# Side-chain replacements in a minibinder against BolA

The target was the BolA protein: MSNMQQHLTEQLKTALSPSHLEVINESHNHSGPARESHFKLIVVSDYFNDLKLIERHRFINRLFKEEMSHIHALAMHTYTPDEWQMKNGAPDSPKCAGGSES

The starting minibinder was: NMKIVRSRQAGDLVIEAWGKPDDDYYNVFIIIIDDDGEPHGLAFEIEKKEFDKEFKKVKNKKDLKKLILKFAEEFEIDNLIKIIKKKLKQ

Backbone model:
């Protein structure tokens, strides 16, 4: 885990107590010599239940304002736990109850 | 210290540029909602002069789509490029 990747991870854990968190270094997929230039965030947190989408992105943008001078691009996807479950075909879905139940 | 200096929202598209008076850079973020309703965010730092030169050209939603495509291509965000190109054809 890179120093910036570890730093972003720890900051997000402290700020948002996420139920699911991915901090992905995508720098090798992009032009240029920087090894820590591109990151993608997937952040699932109950703290987002009270925030509209724009407010979630404002929060993360403000949280990382100093880090953005070292990161070329930061892609992000934010979800509440309920939104995350619906995106992944949540286990509690009635049509998925028990699969091949007899 | 940082506050919104430039902003545009047009339906499924948002761009905000945040800055301080004594700084030469904006912290910018973009949100795109794709045809499936999925939100995609992108944040980056950019020189105020570079951003403002392009931002002042935006007169309508089509121009905003073009600006977002320019940034998505500059930062090589393939999924955003596909999404915004599709929106430009609509």
């Amino acid at each position: 885990m890179s120093n910036m990747q570890q730093h972003l991870t720890e900051q997000l854990k402290t700020a948002l107590s996420p139920s699911h968190l991915e901090v992905i270094n995508e720098s090798h997929n992009h032009s240029g010599p920087a090894r820590e230039s591109h990151f993608k965030l997937i952040v699932v947190s109950d703290y987002f239940n009270d925030l509209k989408l724009i407010e979630r992105h404002r929060f993360i943008n403000r949280l990382f304002k100093e880090e953005m001078s070292h990161i070329h691009a930061l892609a992000m996807h934010t979800y509440t736990p309920d939104e995350w479950q619906m995106k992944n075909g949540a286990p509690d879905s009635p049509k998925c109850a028990g699969g091949s139940e007899s | 210290n940082m506050k919104i200096v430039r902003s545009r929202q047009a339906g499924d598209l948002v761009i905000e540029a945040w800055g301080k008076p004594d700084d030469d850079y904006y912290n910018v973020f973009i949100i795109i909602i794709d045809d499936d309703g999925e939100p995609h965010g992108l944040a980056f730092e950019i020189e105020k002069k570079e951003f403002d030169k392009e931002f002042k050209k935006v007169k309508n939603k089509k121009d905003l789509k073009k600006l977002i495509l320019k940034f998505a291509e500059e930062f090589e965000i393939d999924n955003l490029i596909k999404i915004i190109k599709k929106k430009l054809k609509q």

All structures and outcomes below came from a predictive model rather than from measurement, so real binding may differ.

## Variant 1: E50I

The binder's Glu50, in its first helix, had no lasting contact with BolA. With E50I, predicted binding was stronger, and this became the running best. Isoleucine made no lasting contact either, so the interface did not explain the gain.

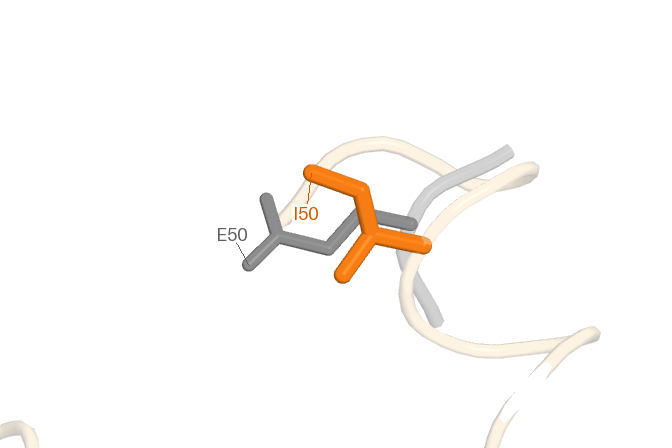
E50I, with the old side chain gray and the new one orange; target residues, otherwise blue, are too distant to appear. Only one of the repeated predictions is pictured each time, with dashes for its possible hydrogen bonds; the description keeps to bonds found in a majority of the models.

## Variant 2: E38Q

Glu38, on the binder's fourth strand, hydrogen-bonded to BolA's Tyr79 and lay against its Lys87. E38Q came out far behind in the prediction. Glutamine kept the lysine contact but lost the hydrogen bond, although that loss alone was not a convincing explanation for so large a drop.

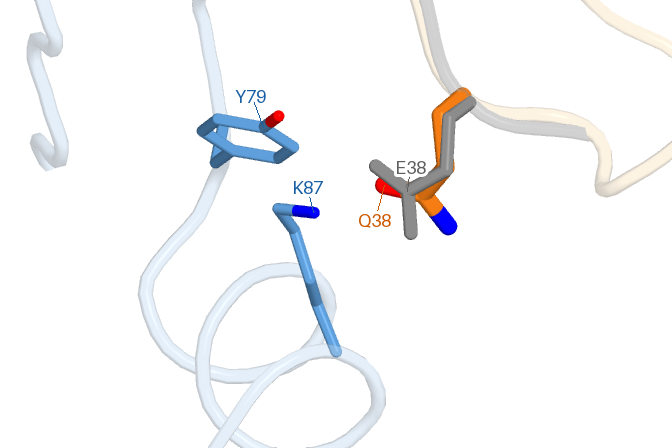
E38Q beside the target's Tyr79 and Lys87.

## Variant 3: G41L

The binder's Gly41 paired its backbone with that of Met76 in a BolA strand. G41L made the design much less likely to bind, by the model, which could no longer place the binder reliably. Glycine has no side chain, and adding one probably crowded the closely paired strands.

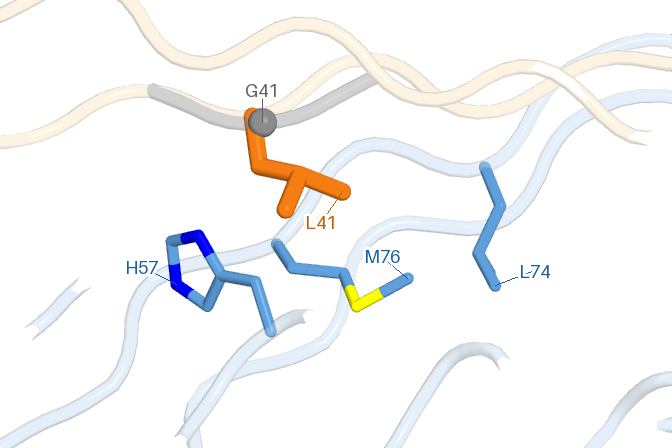
G41L with the target's His57, Leu74 and Met76.

## Variant 4: E16Q and L42F

The binder's Glu16, on the second strand, touched BolA's Ile54 and formed a salt bridge with its Arg58. Binder Leu42 only grazed the target's Ala73, Leu74 and Ala75. Predicted affinity decreased sharply with both replaced, and no dependable complex emerged. Neutralizing the glutamate was a plausible cause, but the two effects could not be separated.

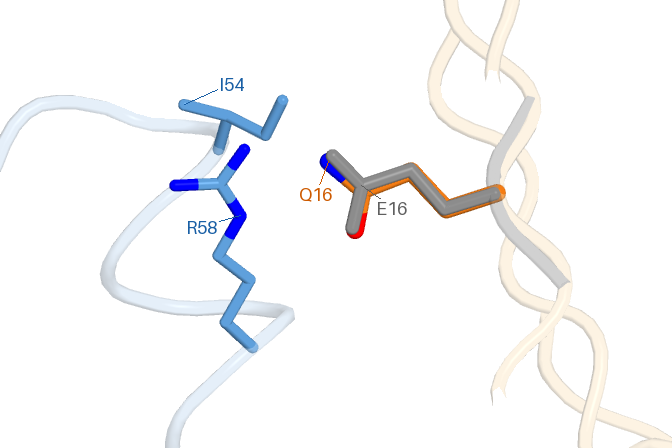
E16Q overlaid on the earlier design's pose, near the target's Ile54 and Arg58.

## Variant 5: A43M

Ala43, on the binder's fourth strand, shared a backbone hydrogen bond with BolA's Leu74. A43M came out ahead in the prediction and was kept. Methionine preserved that bond while reaching the target's Asn61, Phe64, Met68, Leu74 and Met76, probably filling a largely hydrophobic hollow between helix and strand. The binder's Met2 also gained contact with BolA's Asn61, and its Lys20 bonded to the backbone of BolA's Lys65.

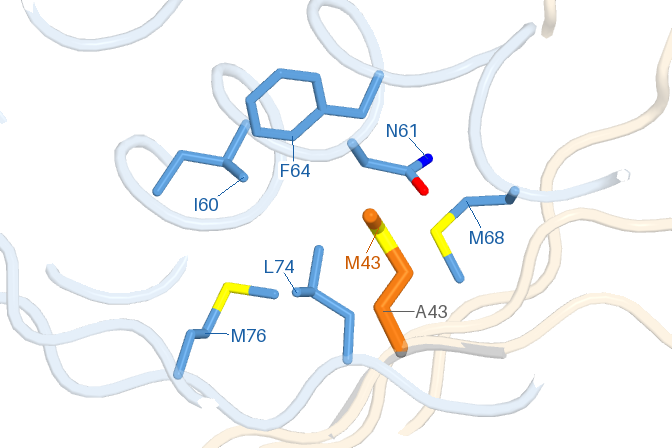
A43M among the target's Ile60, Asn61, Phe64, Met68, Leu74 and Met76.

## Variant 6: M2F

Met2, in a binder loop, now rested against BolA's Asn61 and Lys65. Predicted affinity increased with M2F, which joined the running best. Phenylalanine touched the same residues, while the binder's Lys20 lost its new hydrogen bond. A rigid ring may have covered this surface better than a flexible chain.

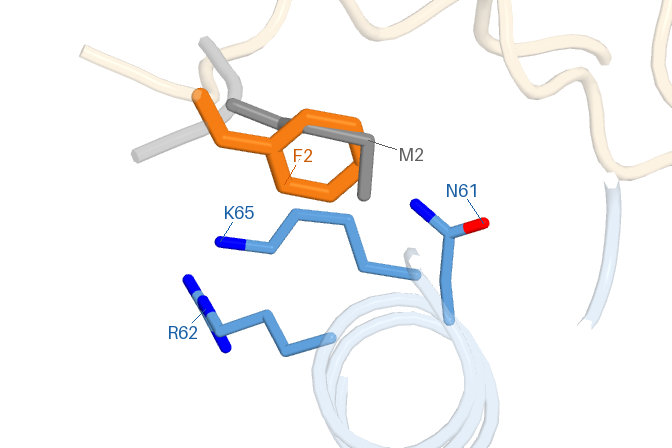
M2F near the target's Asn61, Arg62 and Lys65.

## Variant 7: K20D and E45R

The binder's Lys20 sat in a loop near BolA's Lys65, positive beside positive, and its Glu45 touched the target's Met68 and Ser69. Replacing both made the design more likely to bind, by the model, and both were carried forward.

Asp20 formed a salt bridge with the target lysine. Arg45 hydrogen-bonded to that lysine's backbone and kept the glutamate's contacts, while binder Glu16 lost touch with BolA's Ile54. Turning repulsion into attraction probably helped, though neither replacement was tested alone.

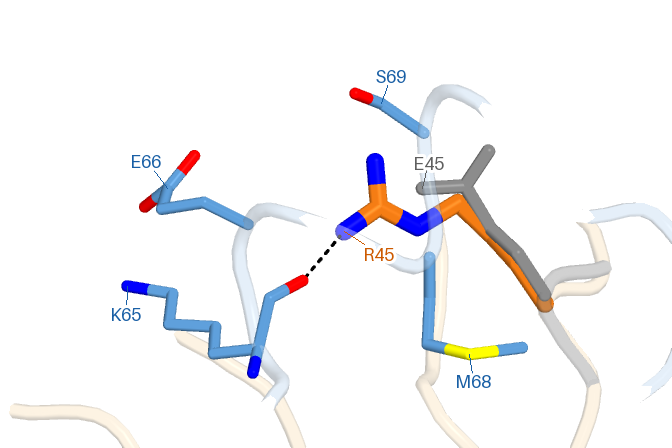
E45R with the target's Lys65, Glu66, Met68 and Ser69.

## Variant 8: R45Q

The binder's new Arg45 reached BolA's Lys65 backbone, Met68 and Ser69. R45Q left predicted binding about the same, so arginine stayed. Glutamine hydrogen-bonded to the target's Ser69 instead, and binder Met43 picked up the target's Ile60. A positive charge therefore seemed unnecessary here.

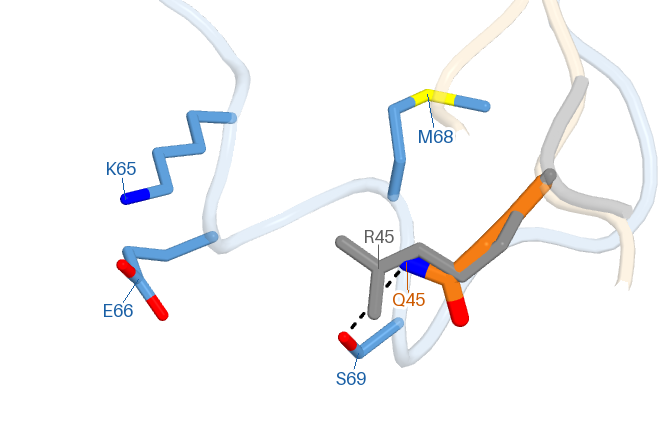
R45Q alongside the target's Lys65, Glu66, Met68 and Ser69.

## Variant 9: E76D

Glu76, in a binder loop, hydrogen-bonded to His30 and Ser31 in a BolA loop. E76D came out level in the prediction and was not adopted. The shorter aspartate lost those bonds and simply leaned on the histidine. Such polar bonds compete with water, which may explain their small net value.

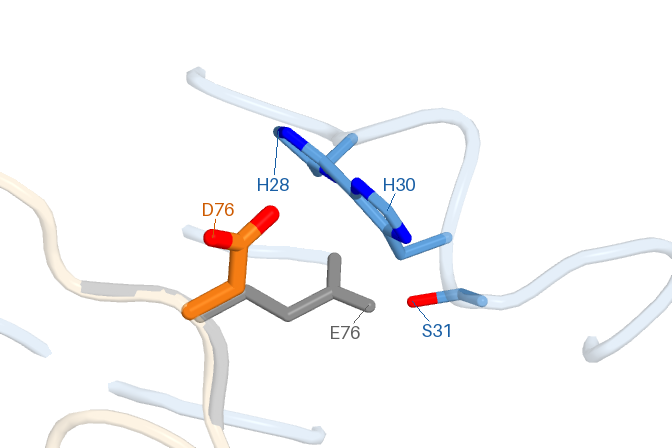
E76D near the target's His28, His30 and Ser31.

## Variant 10: E16R

The binder's Glu16 still held its salt bridge with BolA's Arg58. Predicted binding was far weaker with E16R, and the model found no convincing placement. Setting arginine opposite arginine probably exchanged attraction for repulsion, consistent with the earlier drop when E16Q and L42F came together.

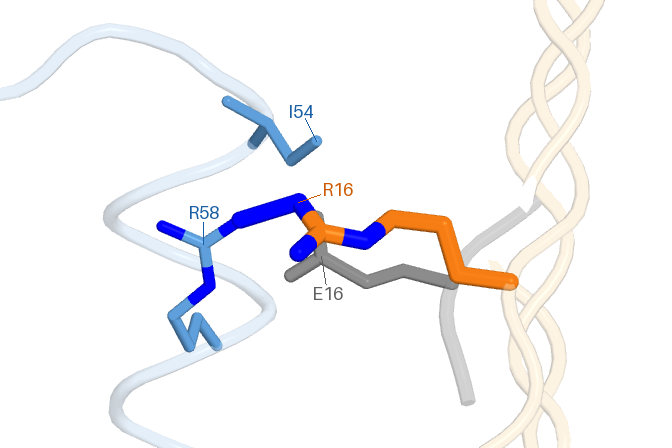
E16R with the target's Ile54 and Arg58.

## Variant 11: E38F

By now, binder Glu38 had a salt bridge with BolA's Lys87 as well as its bond to the target's Tyr79. Predicted affinity hardly moved with E38F, and glutamate stayed. The ring lay against the lysine without either polar interaction. Those interactions thus looked dispensable, leaving the E38Q result, from an earlier design, unexplained.

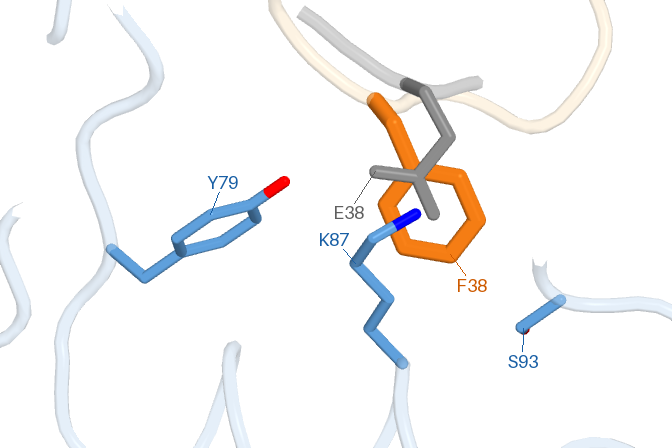
E38F beside the target's Tyr79, Lys87 and Ser93.

## Variant 12: F75S

Phe75, in the binder's second helix, touched BolA's His72 and Ala73 and bonded through its backbone to the target's His38. F75S was about as likely to bind, by the model, and was set aside. Serine kept only the backbone bond. The binder's Glu74 and Ile77 may have compensated by engaging the target's His72 and Ala73, respectively.

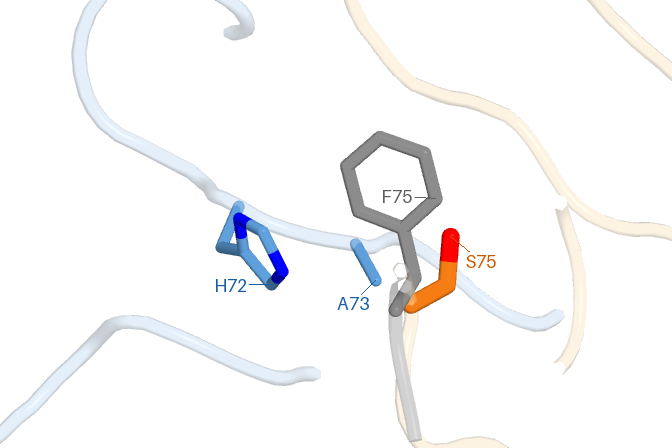
F75S next to the target's His72 and Ala73.

## Variant 13: N27L

Asn27, on the binder's third strand, bonded to BolA's Lys65 backbone and touched its Met68. N27L tied with the running best in the prediction and was not kept. Leucine contacted both residues without the hydrogen bond. Binder Met43 gained contact while Phe2 and Arg45 lost some, so the changes may have cancelled.

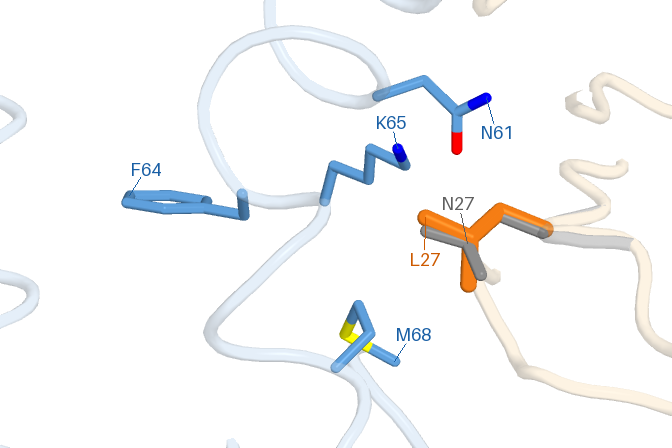
N27L among the target's Asn61, Phe64, Lys65 and Met68.

## Variant 14: W18Y and M43I

The binder's Trp18, on the second strand, covered BolA's Arg58, Asn61 and Arg62, while its Met43 occupied the hollow beside the target's Leu74. This pair of replacements came out far behind in the prediction.

Tyrosine only brushed the target's Arg58 and Asn61, and binder Arg45 lost its hydrogen bond. Isoleucine kept methionine's contacts and added BolA's Ile60. That pointed to the smaller ring as the likelier cause, without isolating it.

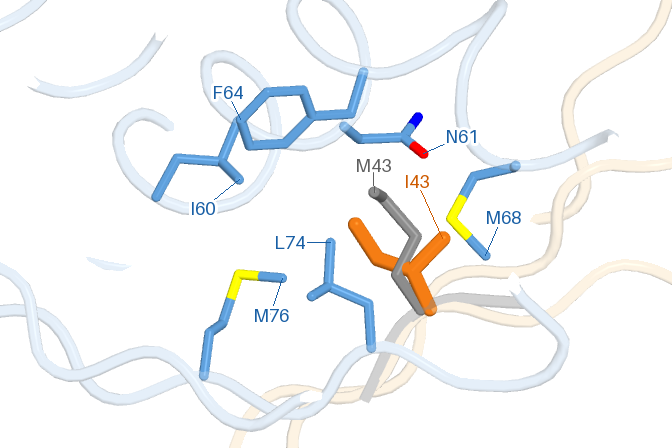
M43I among the target's Ile60, Asn61, Phe64, Met68, Leu74 and Met76.

## Variant 15: F44W and E76T

Binder Phe44 skimmed BolA's Met68 and His72, and binder Glu76 bonded to the target's His30 and Ser31. With both replaced, predicted binding was weaker. Tryptophan remained peripheral and threonine lost the bonds. The binder's Ile33 and Phe75 also lost contacts, although its Leu42 gained. Since E76D had shed the same bonds harmlessly, this wider shift may have mattered more.

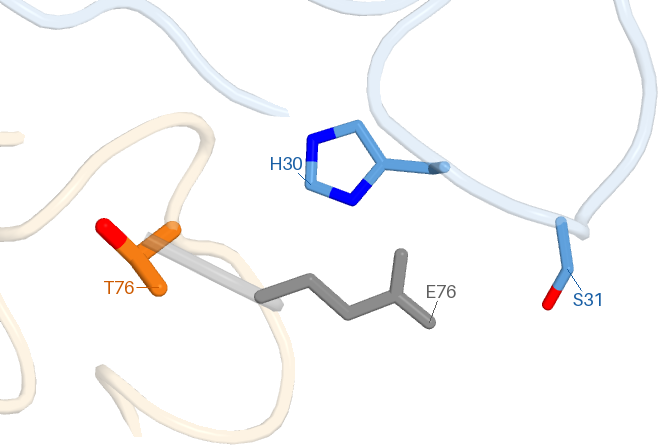
E76T near the target's His30 and Ser31.

## Variant 16: E16R and I31V

Binder Glu16 paired with BolA's Arg58, and Ile31, on the binder's third strand, sat against the target's helical Leu53, Ile54 and His57. Predicted affinity decreased steeply with the two replacements, and the binder's position became uncertain. E16R alone had done likewise, so the effect of valine remained unknown.

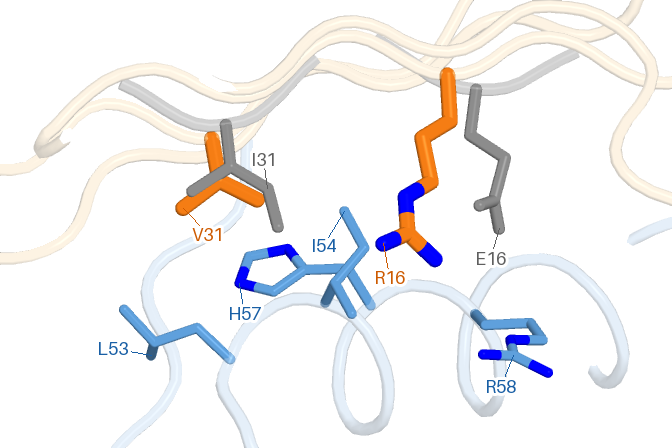
I31V and E16R with the target's Leu53, Ile54, His57 and Arg58.

## Variant 17: I31W and G41Y

The binder's Ile31 met that same helical patch, while its Gly41 paired with BolA's Met76. Enlarging both made the design far less likely to bind, by the model.

Tyrosine kept the strand pairing, touched the target's His57 and Met76, and bonded to its Leu53 backbone. Tryptophan, however, retained only the target's Leu53, which binder Ile33 no longer reached. The added bulk probably disturbed a snug fit.

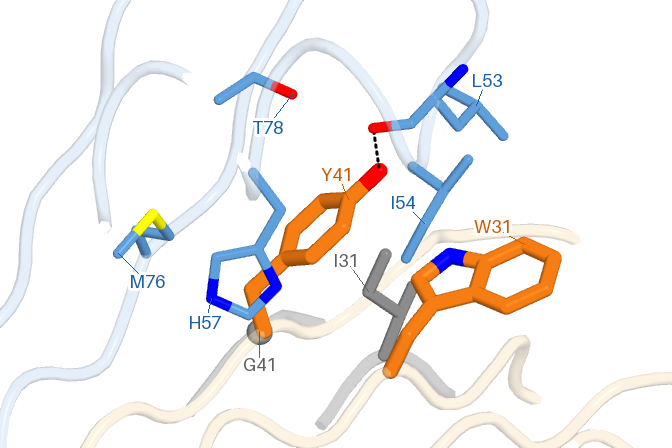
G41Y and I31W with the target's Leu53, Ile54, His57, Met76 and Thr78.

## Variant 18: L42W

Leu42, on the binder's fourth strand, lightly touched BolA's Ala73, Leu74 and Ala75. Predicted binding was essentially unchanged by L42W, and leucine stayed. Tryptophan settled against the target's Ala75, and the binder's Glu76 and Ile77 gained contacts. Losses at its Val14, Ile33 and Phe75 may have offset these.

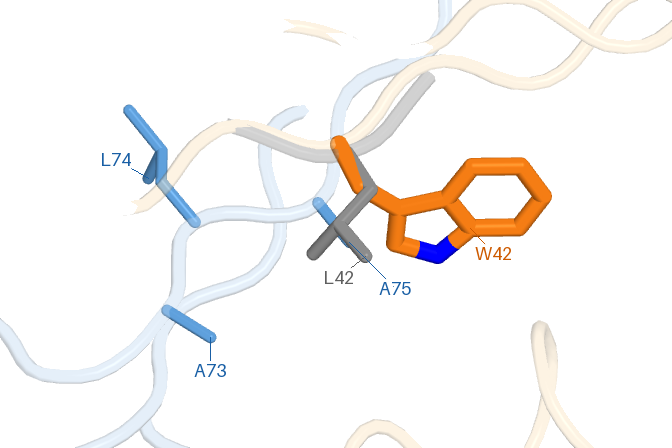
L42W beside the target's Ala73, Leu74 and Ala75.

## Variant 19: N27M and E38M

Binder Asn27 engaged BolA's Lys65 and Met68, and binder Glu38 engaged the target's Tyr79 and Lys87. Methionine at both positions came out even in the prediction and was not adopted.

Both methionines kept those neighbors without the polar bonds, and Met27 added BolA's Asn61. Binder Asp23 gained a salt bridge with the target's Lys65, while the binder's Phe2, Ile33 and Arg45 lost contacts, apparently a balanced trade.

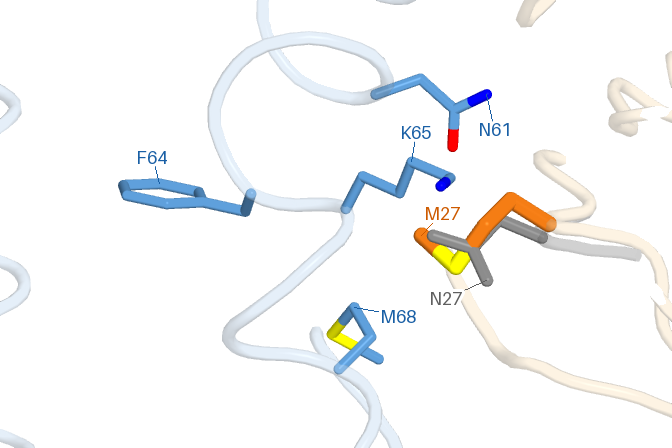
N27M among the target's Asn61, Phe64, Lys65 and Met68.

## The final design and what the predictions favored

The overall best combined E50I, A43M, M2F, K20D and E45R: NFKIVRSRQAGDLVIEAWGDPDDDYYNVFIIIIDDDGEPHGLMFRIEKKIFDKEFKKVKNKKDLKKLILKFAEEFEIDNLIKIIKKKLKQ

Its predicted binding was far stronger than the starting design's, and its interface was modelled with confidence.

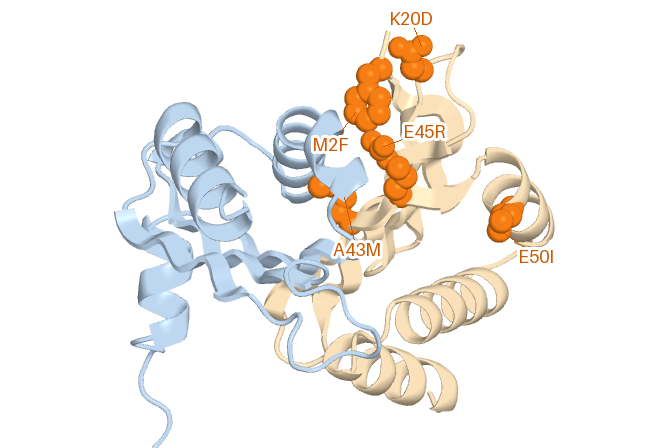
The final complex, with the target pale blue, the binder pale orange and side chains changed from the start as orange spheres.

The predictions favored a binder strand paired with BolA's Leu74 and Met76, with glycine at binder position 41 and a long hydrophobic side chain at 43. Against the target's helical face, the favored design placed Phe29, Ile31 and Ile33, a broad ring at 18 and phenylalanine at 2. It met BolA's Arg58 with an acid at 16, and probably benefited from another at 20 facing the target's Lys65. Isoleucine at binder position 50 helped for no visible reason.

Binder positions 27, 42, 45, 75 and 76 each tolerated some change, while 38 accepted hydrophobic residues but fared poorly with glutamine. The predictions argued against a positive charge at 16, bulk at 41 and, less certainly, a smaller ring at 18.